The starting design is a 71-residue minibinder that lays two helices and their connecting loop against a largely helical surface of serine acetyltransferase from Pseudomonadota. All structures and binding effects described here are computed, not measured.

Target sequence: MDEALERLRQCINGVRPWPQERFDYLHSTQYCQFLYFLGNTIWRHSGDTEVPTKLFLLNKALNGIDCFYEIELPKVFFIGHSVGIVLAKATYGEHLVLYQNSTVGKNHGVAPVLGSGVVMFPNTAIIGRSQVRSGTVISQGVSVINQDTPGDTIVFAGAAGALEFKPLKKPVLDEIFRL

Starting design: SRRGLSVEERRKALYELFLDILKSIASFAKSEGASKENAEIMLEAIIAAAGDPKVRKELEKAAKEILKKYN

Predicted starting complex, target first:
């Protein structure tokens, strides 16, 4: 149980705009992380499913996030706004960034694999057989469906619904995380 | 679904749900040797999620009783 708060502390300390060593349960995205870490830690330690389910449902009701307690999120991640986030059981690398209405979903039972430093801007999706390589930044409103990304790239919607990949010129992660 | 519950009945149901969560969290914390201070932080954070001020006030009373027994 001390581990749940220690995991939260590590995560908060990794976020550049947040004061180190300070959990504010009136800060909605810190609270969102608190409910996740608490539920996930209880499940890891005891195998209990009842209390983690209640915490998952509370997180969904209050913060608008659908993130089941069995999902393994990285040690340090950032949520800009939680409303409308839906996460499948997928592979999530370190320094994940999520914004509102972002979706990670399965397709025909296949879940995506996300590398480190993946950024999902608002209203984005990563679906199915997608290898989203480290340093991929998905532009607002873009969906990556059954498609790999090369990494260290910004993903845009191109002509006729095709994806366009441009080099990542600025490290987005340095502004969000203490690397 | 049938929606015949009064405000008082809804408050009681909400209180009992949150009280159950508080007791379970305190029990897990104690069994794992977590500090009383950390257990208190967790309970306070859960109580903040109750939207009804009367329910929060009653949960705060219950949390104090739970923590007296924590050692």
């Amino acid at each position: 149980m001390d581990e749940a708060l220690e995991r939260l502390r590590q995560c908060i300390n990794g976020v550049r705009p947040w004061p180190q060593e300070r959990f504010d349960y009136l800060h909605s995205t810190q609270y969102c992380q608190f409910l996740y870490f608490l539920g996930n830690t209880i499940w890891r330690h005891s195998g209990d499913t009842e209390v983690p389910t209640k915490l998952f449902l509370l997180n969904k009701a209050l913060n608008g996030i659908d993130c089941f307690y069995e999902i393994e999120l990285p040690k340090v991640f950032f949520i800009g706004h939680s409303v409308g986030i839906v996460l499948a059981k997928a592979t999530y690398g370190e320094h994940l960034v999520l914004y509102q209405n972002s979706t990670v979903g399965k397709n025909h039972g296949v879940a995506p694999v996300l590398g480190s430093g993946v950024v999902m801007f608002p209203n984005t999706a990563i679906i199915g057989r997608s290898q989203v390589r480290s340093g991929t930044v998905i532009s607002q409103g873009v969906s990556v469906i059954n498609q790999d990304t090369p990494g260290d790239t910004i993903v845009f919607a191109g002509a006729a619904g095709a994806l366009e990949f441009k080099p990542l010129k600025k490290p987005v992660l340095d502004e969000i995380f203490r690397l | 679904s049938r929606r015949g519950l009064s405000v008082e009945e809804r408050r009681k149901a909400l209180y009992e749900l949150f009280l159950d969560i508080l007791k379970s969290i305190a029990s897990f914390a104690k069994s794992e040797g977590a500090s009383k201070e950390n257990a208190e932080i967790m309970l306070e954070a859960i109580i903040a999620a109750a939207g009804d001020p009367k329910v929060r006030k009653e949960l705060e009373k219950a949390a104090k009783e739970i923590l007296k027994k924590y050692n």

The binder's first helix runs past the target's Leu58, Lys54 and Val51 toward Met1 and His45. Its loop meets the target's Asp2, and its second helix covers the target's Leu5, Phe23, Tyr25, Tyr31 and Phe34. Each candidate carries edits to the best binder so far, called the parent, and is compared with it.

Problem: Ile41 rests on the target's Leu5. What does valine in place of Ile41 do?

Solution: It is predicted to weaken binding. Valine only grazes Leu5, so the missing carbon probably costs some packing.

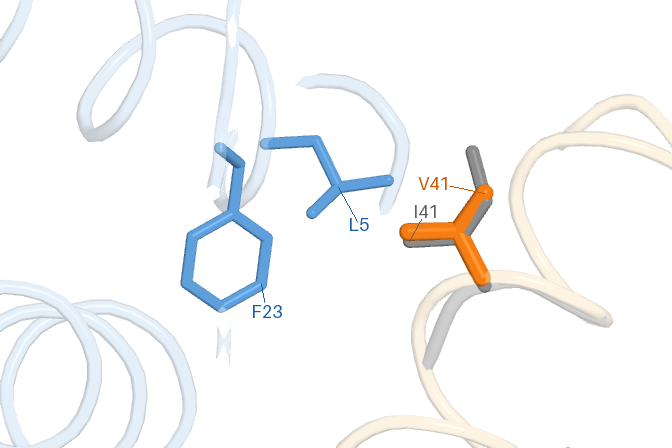
Valine (orange) in place of Ile41 (gray), with the target's Leu5 and Phe23 in blue. These views use one predicted model apiece and draw its polar contacts as dashes; the description keeps to bonds found in a majority of the models.

Problem: Met42 lies against the target's Met1, Leu5 and Phe34. How does phenylalanine in place of Met42 fare?

Solution: The edit is expected to hurt badly. No reliable bound arrangement emerges; a rigid ring may fit poorly where flexible methionine can bend.

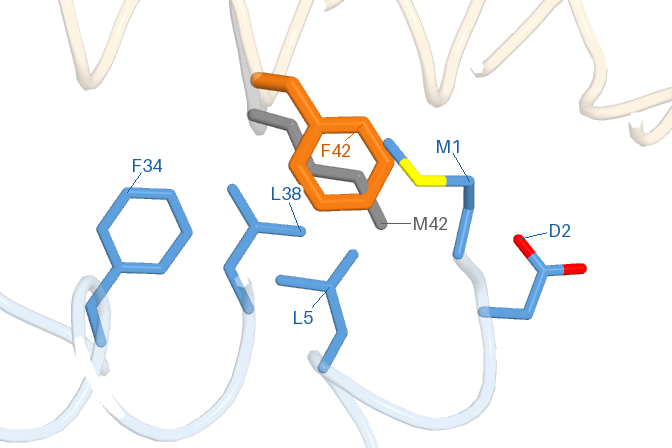
Phenylalanine in place of Met42, near the target's Met1, Leu5, Phe34 and Leu38.

Problem: Ala49 touches the target's Tyr31. What about isoleucine in place of Ala49?

Solution: This is predicted to destabilize the complex greatly. The binder's placement is uncertain, but a branched side chain may need more room than the site offers.

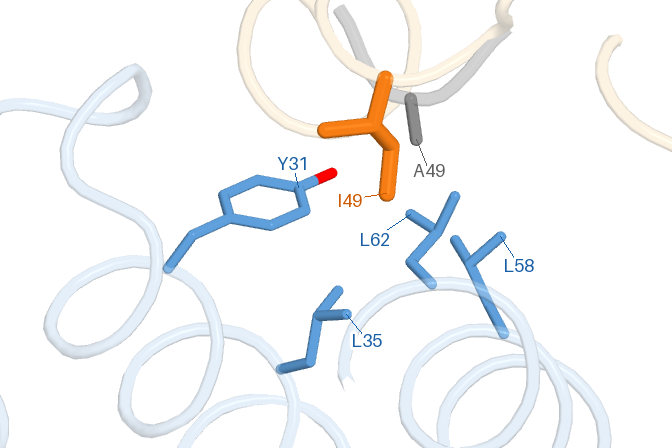
Isoleucine in place of Ala49, overlaid on the parent's pose, with the target's Tyr31, Leu35, Leu58 and Leu62.

Problem: Asn38 hydrogen-bonds to the target's Asp2 and touches its Leu5, while Met42 meets the target's Met1, Leu5 and Phe34. What follows from phenylalanine in place of Asn38 plus leucine in place of Met42?

Solution: The pair is predicted to impair binding severely, and its contacts are unresolved. Phenylalanine cannot make asparagine's hydrogen bond, though either edit could be responsible.

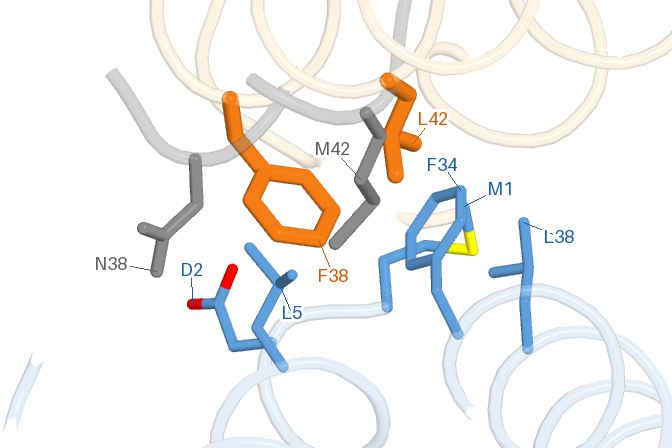
Phenylalanine in place of Asn38 and leucine in place of Met42, near the target's Met1, Asp2, Leu5 and Phe34.

Problem: Ala45 sits among the target's Phe23, Tyr25 and Phe34, its backbone hydrogen-bonded to the target's Tyr31. How does tyrosine in place of Ala45 compare?

Solution: It is expected to hurt. The model gives no dependable placement; another ring may crowd this aromatic cluster.

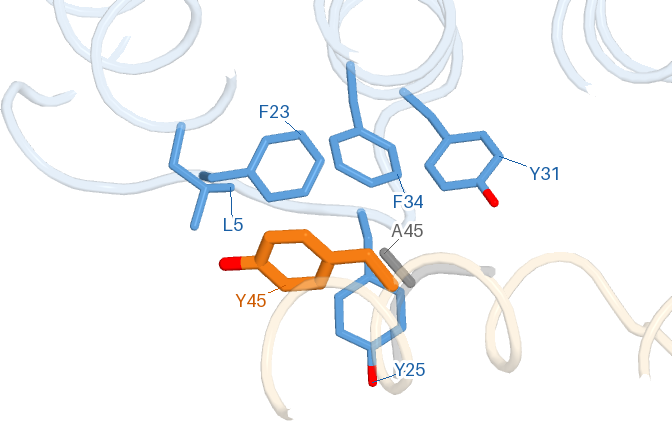
Tyrosine in place of Ala45, among the target's Phe23, Tyr25, Tyr31 and Phe34.

Problem: Asn38 contacts the target's Asp2 and Leu5. What happens with isoleucine in place of Asn38?

Solution: Binding is predicted to weaken sharply. The new contacts are uncertain, but losing the hydrogen bond and setting a hydrocarbon beside charged Asp2 are plausible causes.

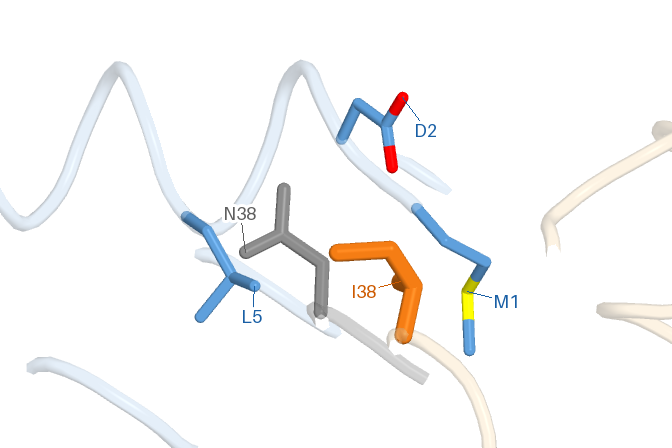
Isoleucine in place of Asn38, beside the target's Met1, Asp2 and Leu5.

Problem: Asp20 forms a salt bridge with the target's Lys54 and lies near its like-charged Glu50. What does isoleucine in place of Asp20 do?

Solution: It is predicted to destabilize the complex markedly, leaving the binder's position in doubt. The salt bridge probably outweighs any repulsion from Glu50.

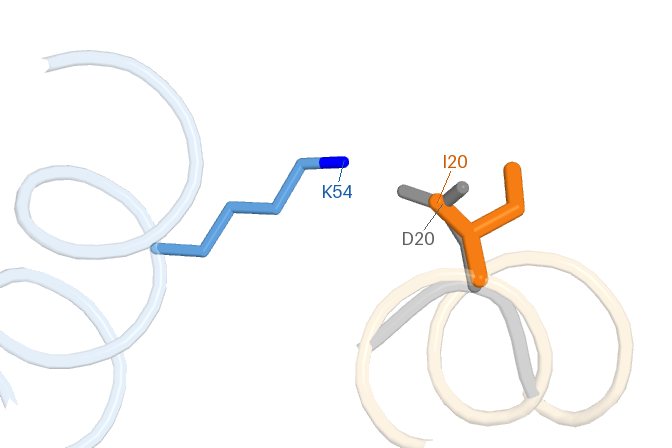
Isoleucine in place of Asp20, overlaid on the parent's pose, with the target's Lys54.

Problem: In the binder's loop, Ser35 makes a backbone hydrogen bond to the target's Asp2. How does lysine in place of Ser35 fare?

Solution: The edit is predicted to strengthen binding greatly, and this candidate becomes the parent. Lysine keeps the same backbone bond, so the contacts do not explain the gain. Its positive charge may favor the neighborhood of Asp2.

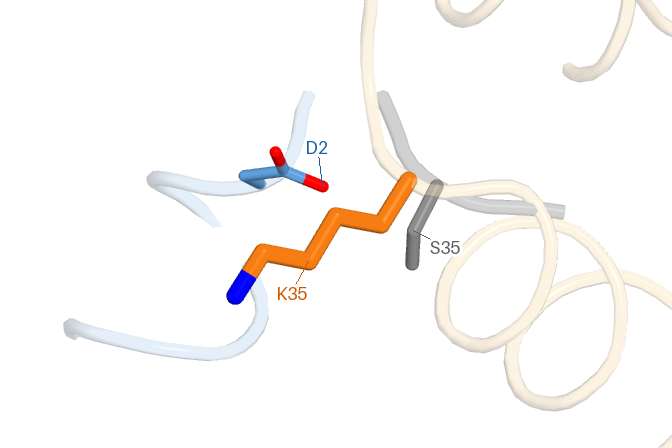
Lysine in place of Ser35, beside the target's Asp2.

Problem: Ile46 leans on the target's Phe34. What about lysine in place of Ile46?

Solution: Expect it to hurt considerably. No trustworthy complex is predicted, perhaps because burying a charge against this hydrophobic surface is costly.

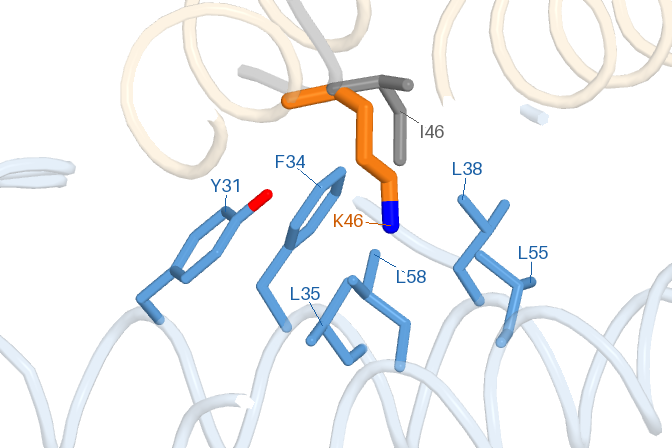
Lysine in place of Ile46, near the target's Phe34, Leu35, Leu38 and Leu55.

Problem: Asn38 meets the target's Asp2 and Leu5, and Ala45 its aromatic cluster. What comes of serine in place of Asn38 with glutamine in place of Ala45?

Solution: Together they are predicted to impair binding heavily, with no clear bound geometry. Serine may fall short of Asp2 and glutamine may crowd the rings, but their effects cannot be separated.

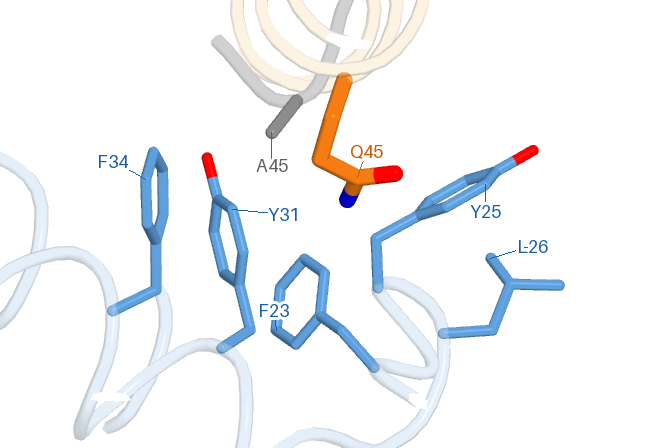
Glutamine in place of Ala45, among the target's Phe23, Tyr25, Tyr31 and Phe34.

Problem: Ile25 contacts the target's Leu38, and Lys35 bonds through its backbone to the target's Asp2. What do valine in place of Ile25 and arginine in place of Lys35 do?

Solution: Predicted binding is essentially unchanged, so the parent stays. Arginine retains the backbone bond, valine brushes the target's Met1, Leu38, Ile42 and Val51, and the binder's Leu17 loses its packing against the target's Lys54. Both conservative edits may be tolerated, or their effects may cancel.

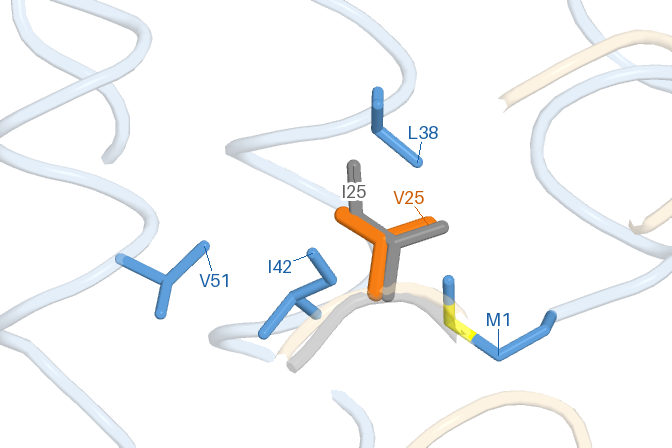
Valine in place of Ile25, near the target's Met1, Leu38, Ile42 and Val51.

Problem: In the current parent, Met42 touches the target's Met1 and Leu5. How does phenylalanine in place of Met42 fare here?

Solution: Again it is predicted to weaken binding greatly. The ring keeps those contacts and adds the target's Phe34 and Leu38, but the binder's Glu32 loses its hydrogen bond and packing with the target's His45, and the binder's Leu17 no longer rests on the target's Lys54. The extra bulk may displace the first helix.

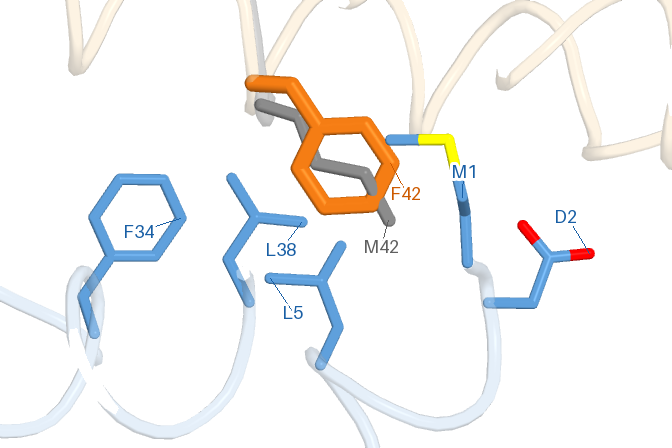
Phenylalanine in place of Met42, with the target's Met1, Leu5, Phe34 and Leu38.

Problem: Ile25 sits against the target's Leu38. What happens with lysine in place of Ile25?

Solution: This is predicted to destabilize the complex severely. The binder cannot be placed reliably; a charge probably suits these nonpolar surroundings poorly.

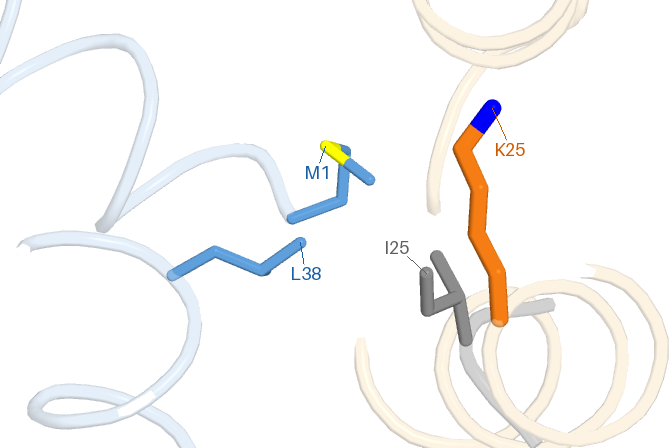
Lysine in place of Ile25, near the target's Met1 and Leu38.

Problem: Leu14, in the binder's first helix, makes no consistent target contact. What does glutamate in place of Leu14 do?

Solution: It is expected to help, and the edit is carried forward. Glutamate makes no consistent contact either, leaving the gain unexplained, though a charged residue may suit a position facing water.

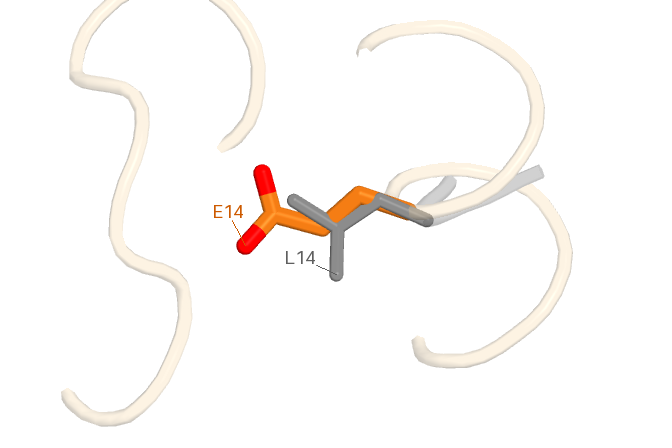
Glutamate in place of Leu14, with no target residue close enough to show.

Problem: Leu17 now just grazes the target's Lys54, and Phe18 rests on the target's Leu58. How do glutamate in place of Leu17 and leucine in place of Phe18 fare?

Solution: They are predicted to improve binding, and both are kept. Leu18 still meets Leu58, Glu17 has no lasting target contact, and the binder's Ala49 loses its packing against the target's Tyr31. Longer-range attraction to Lys54 or an easier fit at Leu58 could contribute, but neither edit is isolated.

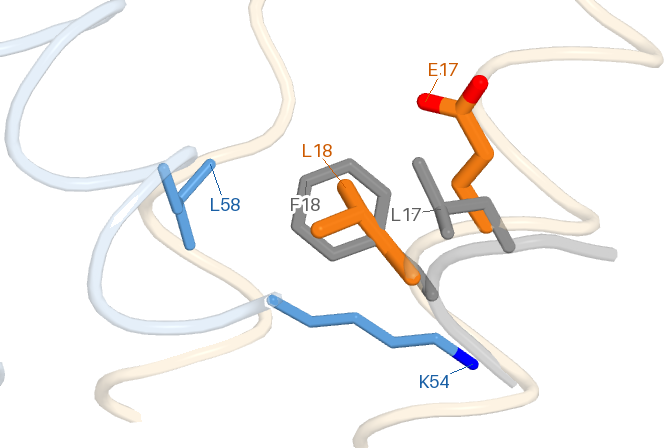
Glutamate in place of Leu17 and leucine in place of Phe18, beside the target's Lys54 and Leu58.

The best candidate overall carries Glu14, Glu17, Leu18 and Lys35, and is predicted to bind far more strongly than the starting design.

Final design: SRRGLSVEERRKAEYEELLDILKSIASFAKSEGAKKENAEIMLEAIIAAAGDPKVRKELEKAAKEILKKYN

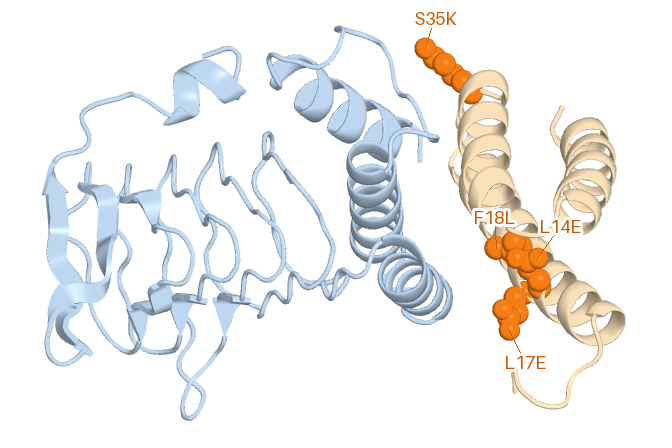
The final complex, with the target pale blue, the binder pale orange and side chains that differ from the start as orange spheres.

Against this target, the predictions favor a fitted hydrophobic center on the binder: Ile25, Ile41, flexible Met42 and Ile46, facing the target's Met1, Leu5, Phe34 and Leu38. Alanine is preferred over the larger residues tried at binder positions 45 and 49. The binder's Phe28 and Glu32 also sit in the modelled interface, though neither is varied.

Around that center, the predictions favor an acid at binder position 20 for the target's Lys54, and asparagine at 38 and a positive side chain at 35 near the target's Asp2. They also favor glutamate at binder position 14, and glutamate at 17 paired with leucine at 18. They argue against lysine at 25 or 46, a shorter side chain at 41, an aromatic ring at 42, and hydrophobic replacements at 20 or 38.